Design review of an antibody Fv against LSm3

The target is the eukaryotic U6 snRNA-associated Sm-like protein LSm3.

Target sequence: MGDKSNGNQERGQIAQPLDLVRLSLDERIYVKMRGDRELRGVLHAYDQHMNMILGEVEEIATIVDLDSPNPDQVQKVSRNIDMMYVRGDGVILVSPPMKA

Starting Fv, numbered sequentially along each chain: VH: EVQLVESGPALVKPTQTLTLTCSFSGFSLSTSGVWLSWIRQPPGKALEWLALIAFSSRSDYITYSSSLKTRLTISKDTSKSQVVLTMTNMDPVDTATYYCARSFILLGNLTVTVDLWGRGTLVTVSS VL: QPVLTQPPSASGTPGQRVTISCSGSSSNIGSGYVSWYQQVPGTAPKLLIYGNSKRPSGVPDRFSGSKSATSASLAISGLQSEDEADYYCAANDSSLRLIQVFGGGTKLTVL

Folding the sequences together gives this model.
């Protein structure tokens, strides 16, 4: 069970970055993945390696239209996913959701 | 687009209390959390971190610079999409440009990184 | 004094390659990630490099970052007049990973 901090640690309520992730449990979170993939979803669970279970996910991916006359044209597409397992080794960053 | 705008007095007399506001445009604090830092830079000197507030729909977490914690208070006003920093007992050494800035966690080493900055507001403390 | 040490100024002519150094310690640059910020006078600082060498969307690839031991470097190739700005390095500290420690800034002048 261990020695958890007591009420004498009122200052600095957030001691480490994982405290910020814990704050986000059951809240929507933004996740940037390798490969130009972005996710917004409800954080149901995570572990120390940032493997995550997300629900109500909106995935935004960048794709290249190979049939386009302009090969530099890219397109962002979105899809909705009810439940998604995210491997931590594919995650670049996490934050609260914010519109860009 | 999301923008952060700092506002407050340009001039403060010694011993007075400074109140700074960070306003969020293009983003609602009533339905979304944020991880935000206050940072200052005295003229010609290094940037200095002052405080971090992280909040969600359930609770707020707040951390202050240990050297300034007795002088600092940070709060939010979700109806106005604002975060407010108060600093008591101002002194000429507190003259600086004050910034608010958004943060994220970079997963490779679980470190907090500042990404989106306001333009900053210069506060001069002088008689 | 800034926790991270940068030269106070740097200069170059259009088309040149310029580097800006950032010196720290084993507790920050040596064990943490480095970020770089660009501030054009009168505007907000902008994240230029994060995670030592990664560029956010919209930052041209002529900006590059690197780190070695307790030092970091920002390189700007093909220098352009709009690159005239203040540049700040930042790094996470191993004891306070919730925040960044900063350099004092380098004013880059394009001649």
């Amino acid at each position: 069970m261990g020695d958890k901090s007591n009420g004498n640690q009122e200052r600095g309520q957030i001691a480490q970055p994982l405290d910020l992730v814990r704050l986000s449990l059951d809240e929507r979170i933004y996740v940037k993945m390798r490969g130009d993939r972005e996710l917004r979803g409800v954080l149901h669970a995570y572990d120390q390696h940032m493997n995550m279970i997300l629900g109500e996910v909106e995935e935004i991916a960048t794709i290249v239209d190979l049939d386009s006359p302009n090969p530099d044209q890219v397109q962002k597409v979105s899809r909705n996913i009810d439940m998604m397992y995210v491997r931590g080794d594919g995650v670049i960053l996490v934050s609260p959701p914010m519109k860009a | 687009e999301v923008q952060l705008v700092e506002s407050g007095p340009a001039l403060v007399k010694p011993t007075q209390t400074l109140t700074l506001t960070c306003s969020f445009s293009g983003f609602s604090l009533s339905t979304s959390g944020v991880w935000l830092s206050w940072i200052r830079q005295p003229p010609g000197k290094a940037l200095e971190w002052l405080a971090l507030i992280a909040f969600s729909s359930r609770s707020d977490y707040i951390t202050y610079s240990s050297s300034l914690k007795t002088r600092l208070t940070i709060s939010k006003d979700t109806s106005k999409s604002q975060v407010v920093l108060t600093m008591t007992n101002m002194d000429p050494v507190d003259t600086a440009t004050y910034y608010c800035a958004r943060s994220f966690i970079l997963l490779g080493n679980l470190t907090v990184t500042v990404d989106l900055w306001g333009r900053g507001t210069l506060v001069t403390v002088s008689s | 004094q800034p926790v991270l040490t940068q030269p106070p100024s740097a200069s170059g002519t259009p088309g040149q390659r310029v580097t800006i150094s950032c010196s720290g310690s084993s507790s920050n640059i040596g064990s943490g990630y480095v970020s770089w910020y660009q501030q054009v006078p009168g505007t907000a600082p902008k994240l230029l490099i994060y995670g030592n060498s990664k560029r956010p969307s919209g930052v041209p690839d002529r900006f590059s970052g690197s780190k070695s031991a307790t030092s970091a470097s920002l390189a700007i190739s093909g220098l352009q007049s709009e690159d005239e700005a203040d540049y700040y390095c930042a790094a996470n500290d191993s004891s306070l990973r919730l925040i960044q420690v900063f350099g004092g800034g380098t004013k880059l002048t394009v001649l």

All structures and binding effects described here are computed, and none is measured.

The first mutant puts VH R58T into the starting design, which is the template until a mutant improves on it. The predicted binding outcome is a large loss. In CDR-H2, the arginine forms a salt bridge with target D26, whereas with threonine the complex has no reliably modelled arrangement. A short, neutral side chain cannot keep that charge pair, which may matter in this template.

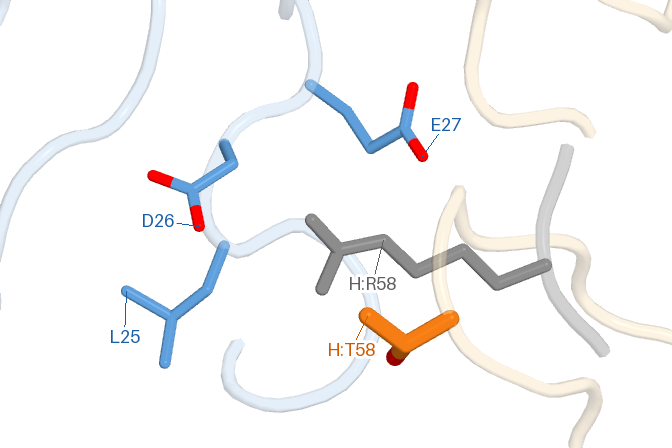
VH R58T is shown near target L25, D26 and E27, with the old side chain gray, the new one orange and target residues blue. Throughout, dashed lines are the polar contacts of just the one model drawn; only those that persist from model to model count as bonds in the text.

Relative to the template, VL Y50W makes the predicted interaction much weaker. This framework tyrosine only grazes target K32 and I92, and the mutant cannot be placed on the target with confidence. The larger ring may be hard to accommodate, but such light contacts explain little.

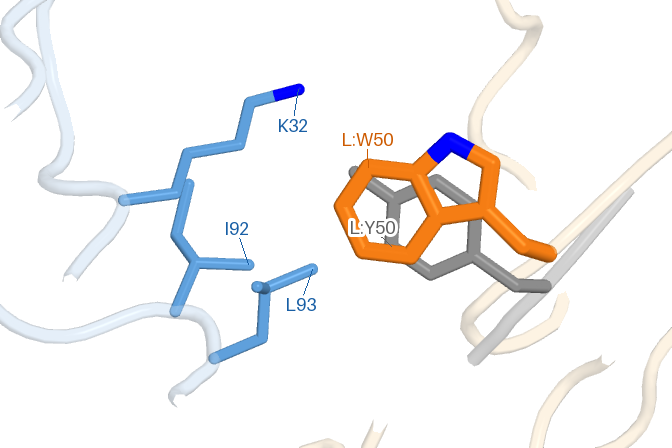
VL Y50W is laid onto the template's pose beside target K32, I92 and L93.

Under VL Y50R, expected affinity goes down sharply. The light contact with target K32 and I92 again gives way to an uncertain binding mode. A positive charge near K32 could be unfavorable, though tryptophan fares badly too, suggesting a broader preference for tyrosine's size and shape.

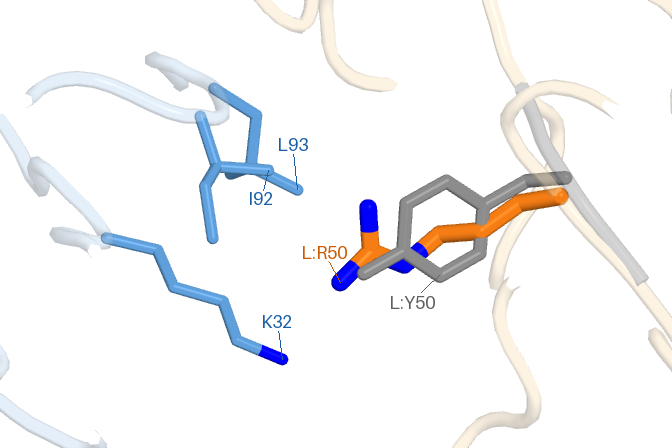
VL Y50R is laid onto the template's pose beside target K32, I92 and L93.

The computed outcome for VH L52A, compared with the template, is a large loss. The CDR-H2 leucine just brushes target I14, and the alanine mutant has no dependable pose. So small a contact hardly accounts for the loss, and the leucine may instead support the surrounding loops.

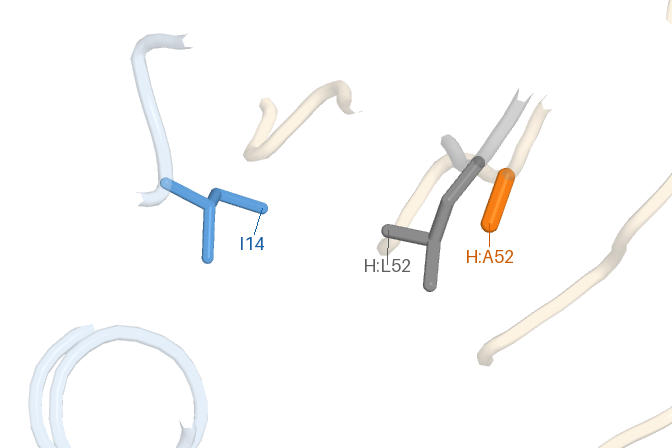
VH L52A is overlaid on the template's pose near target I14.

VH F104Y, in CDR-H3, makes the modelled interaction much weaker than the template's. Phenylalanine rests against target L93, while tyrosine leaves the docking unresolved. The only addition is a hydroxyl, so the extra length at the ring's tip may fit poorly.

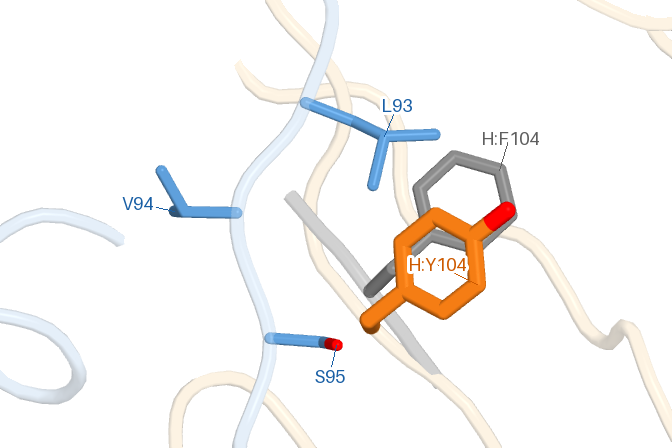
VH F104Y is overlaid on the template's pose near target L93, V94 and S95.

With VH F104L, predicted affinity falls steeply. No trustworthy structure emerges to show whether leucine keeps the contact with target L93. Leucine is hydrophobic but branched, which suggests that a flat ring matters here.

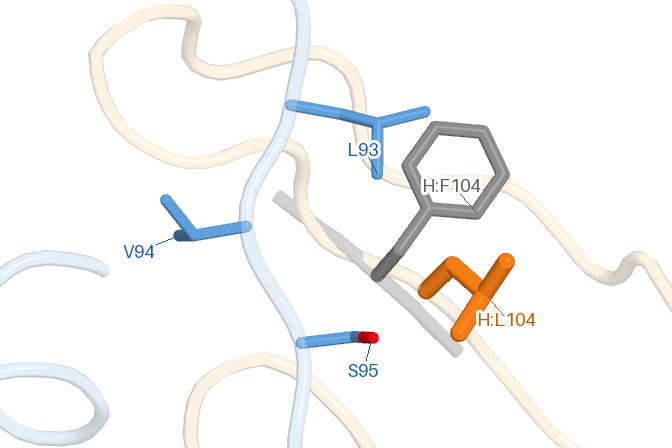
VH F104L is overlaid on the template's pose near target L93, V94 and S95.

For VH V34G, in CDR-H1, the predicted outcome against the template is a large gain. Valine skims target P96, and glycine lies lightly against both P96 and M98. Elsewhere, VL K54 gains packing against target I92. Removing a branched side chain may let the loop settle better beside the target's C-terminal stretch. This mutant becomes the template.

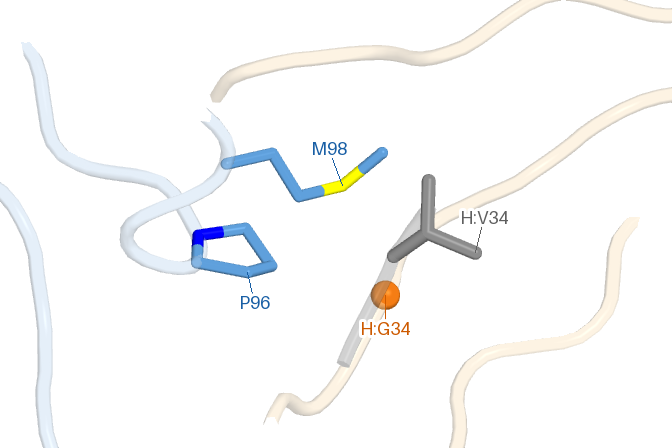
VH V34G is shown with target P96 and M98.

Relative to the new template, VH G34L weakens the computed interaction. Leucine keeps the faint contact with target P96 but not with M98. VH V2 also loses its packing against M98, although VH L107 gains contact with target L93. Both valine and leucine trail glycine, so bulk or reduced backbone freedom seems unwelcome here. Glycine stays.

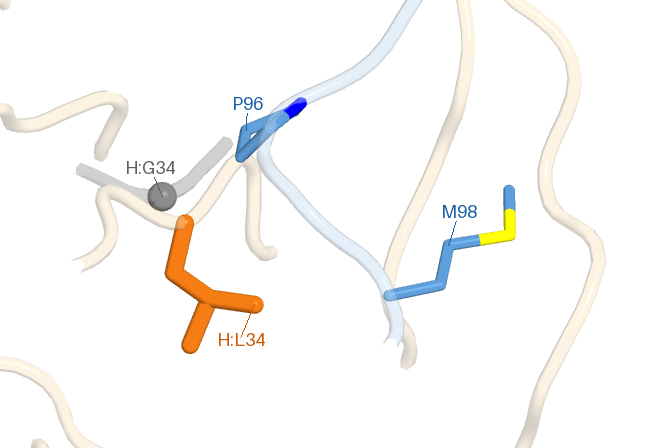
VH G34L is shown with target P96 and M98.

Under VH S32E, modelled affinity drops a long way. The CDR-H1 serine has glancing contacts with target P97 and M98, of which glutamate keeps only the first, and VL K54 comes away from target I92. A carboxylate may be poorly suited to these nonpolar neighbors.

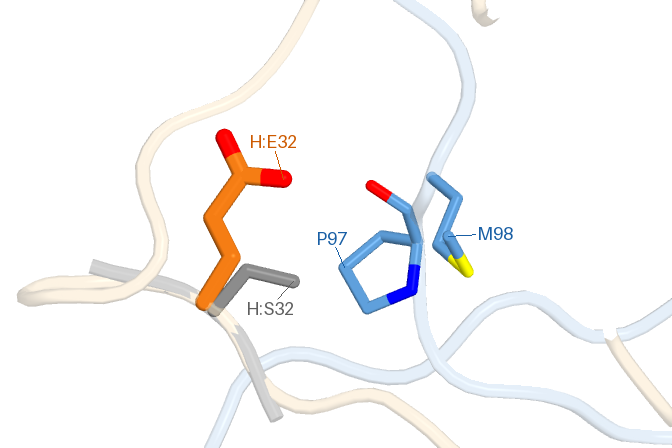
VH S32E is shown with target P97 and M98.

The expected binding outcome for VH L36S, set against the template, is a loss. Neither residue at this CDR-H1 position holds a lasting contact with the target. New packing of VH S32 against target P97 and VH L107 against target L93 does not explain the decline. The leucine probably serves the antibody's own core, which a small polar residue would fill poorly.

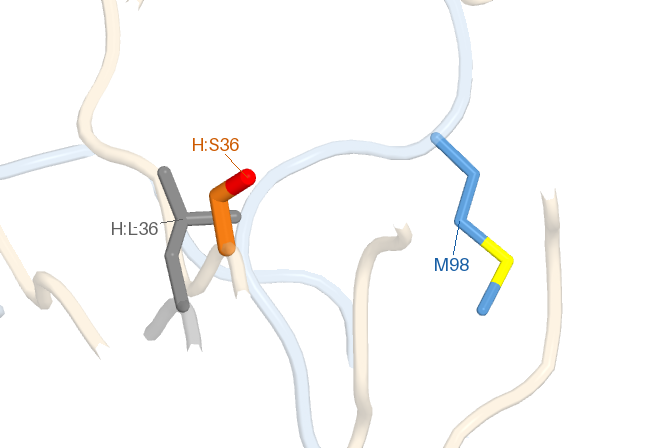
VH L36S is shown with target M98.

Relative to the template, VH S57N makes the predicted interaction neither stronger nor weaker. This CDR-H2 position keeps its backbone hydrogen bond to target E27, while the side-chain hydrogen bond gives way to packing. VH F24 gains contact with target M98, and VH L107 with target L93. The backbone bond may be what counts, or the changes may cancel. The edit is not kept.

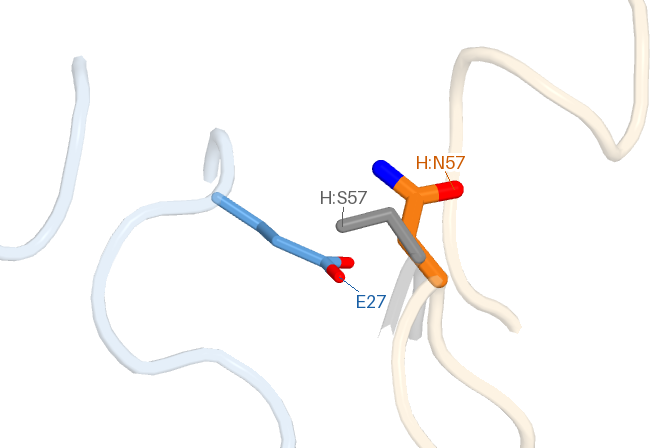
VH S57N is shown with target E27.

When VH F104L is made again, now alongside VH G34, computed affinity goes down. Leucine packs against target L93 as phenylalanine does, and VH L106 and L107 also gain contact with L93. However, VH L106 and VL K54 both lose target I92. Leucine thus trails the ring in both templates, perhaps because its shape shifts the neighboring packing.

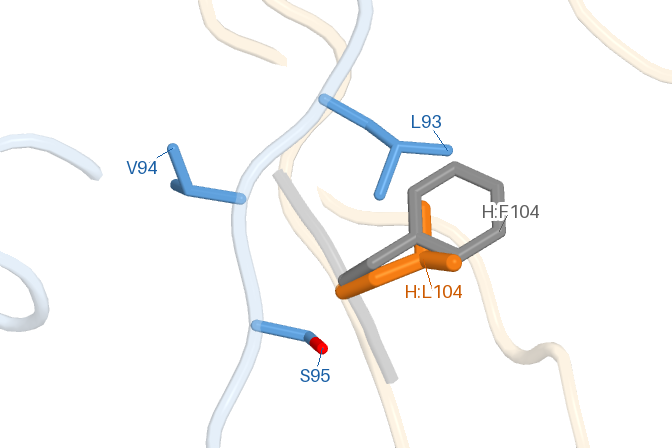
VH F104L is shown with target L93, V94 and S95.

The predicted outcome for VH G108E, with the template as the comparison, is a gain. Neither glycine nor glutamate at this CDR-H3 position contacts the target steadily. Elsewhere, VH G26 gains a backbone-to-backbone hydrogen bond with target A100, VH F27 meets target K99 and VH L107 meets target L93, while VH L106 loses target I92. The benefit appears indirect, possibly from a less flexible loop. This mutant becomes the template.

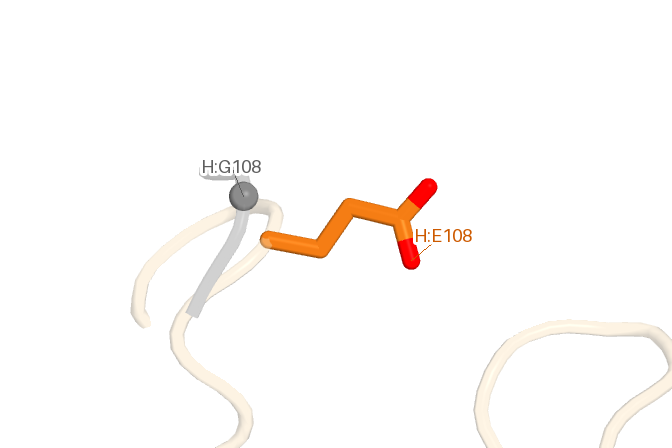
VH G108E is shown with no target residue close enough to draw.

Relative to that template, VH L107V makes the modelled interaction stronger. The CDR-H3 leucine packs against target M50, V91, L93 and V94, and its backbone hydrogen-bonds to that of I92. Valine keeps all of this and adds packing against I92, which VH L106 also regains. Beta-branched residues favor an extended backbone, so valine may pair more comfortably with this target strand. The edit joins the template.

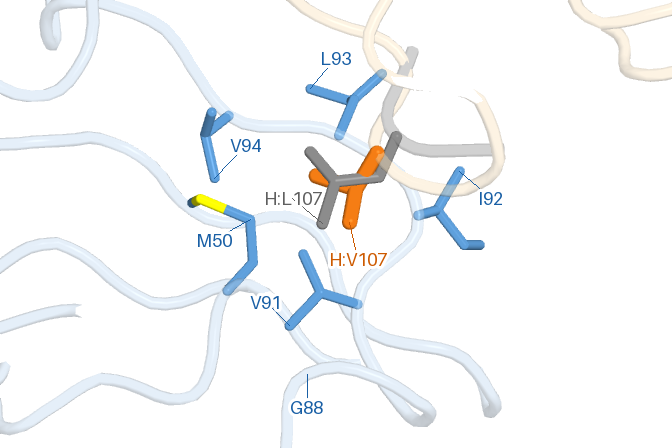
VH L107V is shown with target M50, G88 and V91 through V94.

Under VH R58A, expected affinity holds steady. In this template, arginine hydrogen-bonds to the backbone of target L25 instead of pairing with D26, and alanine only grazes target E27. Arginine is therefore dispensable here, and the earlier loss with threonine may reflect either that template or threonine itself. The edit is not carried forward.

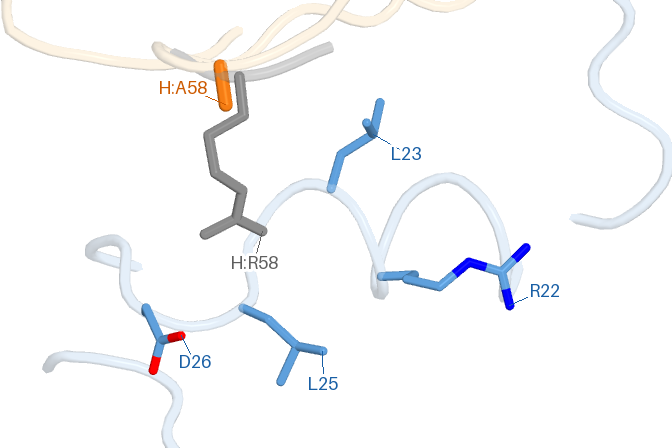
VH R58A is shown with target R22, L23, L25 and D26.

The computed outcome for VH S59L, against the template, is a wash. In CDR-H2, leucine turns serine's marginal contact with target L23 into packing, and VH V112 gains contact with target P17. The added nonpolar contact brings no evident benefit, so serine stays.

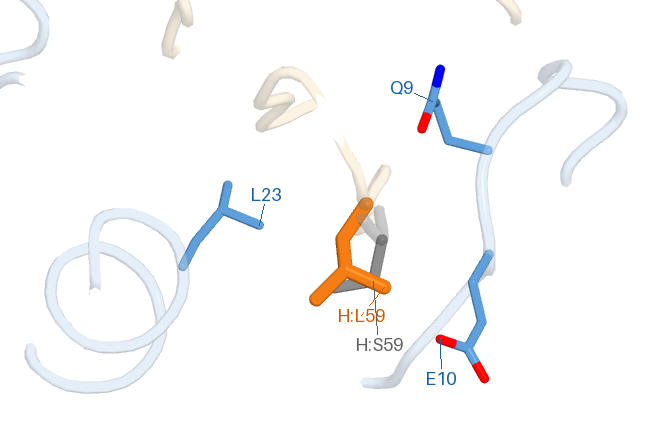
VH S59L is shown with target Q9, E10 and L23.

VH F104H leaves the predicted interaction about as strong as the template's. Histidine keeps the packing against target L93, and VH V112 gains contact with target P17. Taken with tyrosine and leucine, this suggests a preference for a flat ring no longer than phenylalanine, although the templates differ. Phenylalanine is retained.

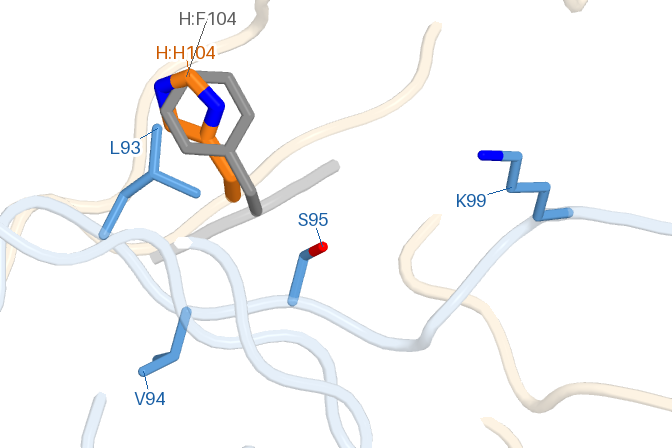
VH F104H is shown with target L93, V94, S95 and K99.

With VH Y61S, modelled affinity is essentially unchanged. The CDR-H2 tyrosine lies against target A15, whereas serine lies against I14. VH T63 gains a hydrogen bond to the backbone of target I14, VL L98 packs against that same residue, and VH V112 meets target P17. These adjustments may offset the missing ring. The template stays as it is.

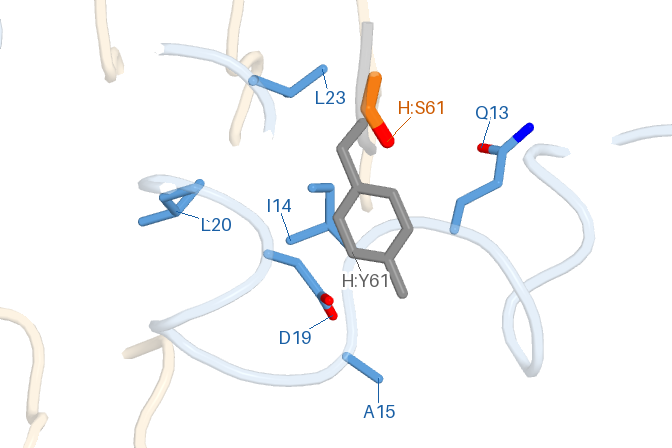
VH Y61S is shown with target Q13, I14, A15, D19, L20 and L23.

The best design overall carries VH V34G, L107V and G108E. It is predicted to bind far better than the starting design, and its interface is modelled with confidence.

Final sequence: VH: EVQLVESGPALVKPTQTLTLTCSFSGFSLSTSGGWLSWIRQPPGKALEWLALIAFSSRSDYITYSSSLKTRLTISKDTSKSQVVLTMTNMDPVDTATYYCARSFILVENLTVTVDLWGRGTLVTVSS VL: QPVLTQPPSASGTPGQRVTISCSGSSSNIGSGYVSWYQQVPGTAPKLLIYGNSKRPSGVPDRFSGSKSATSASLAISGLQSEDEADYYCAANDSSLRLIQVFGGGTKLTVL

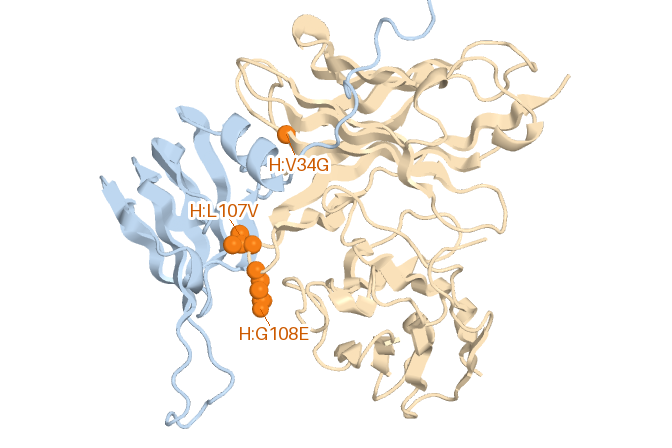
The whole final complex is shown with the target pale blue, the binder pale orange and side chains that differ from the start as orange spheres.

The predictions favor a binder that lays a hydrophobic CDR-H3 along target V91 to V94, with backbone hydrogen bonds from VH I105 to target V94 and from VH V107 to target I92. Valine is preferred to leucine at VH 107, glutamate to glycine at VH 108, and a compact ring, phenylalanine or histidine, suits VH 104. Nonpolar side chains at VH W35, I105 and L110 and VL L98 cover the target helix around P17, L18 and L20, while VH F24, F27 and R102 gather around target M98, though none of these positions is tested by an edit.

Beside that C-terminal stretch, the predictions favor glycine at VH 34. In CDR-H2, serine or asparagine at VH 57 keeps the backbone bond to target E27, and VH 58, 59 and 61 each tolerate a substitution in the final design without predicted gain. The choices to avoid are valine or leucine at VH 34, glutamate at VH 32, and tyrosine or leucine at VH 104. Shrinking VH L36 is also disfavored, as are VH L52A, VH R58T and tryptophan or arginine at VL 50, though these last are seen only in the starting design.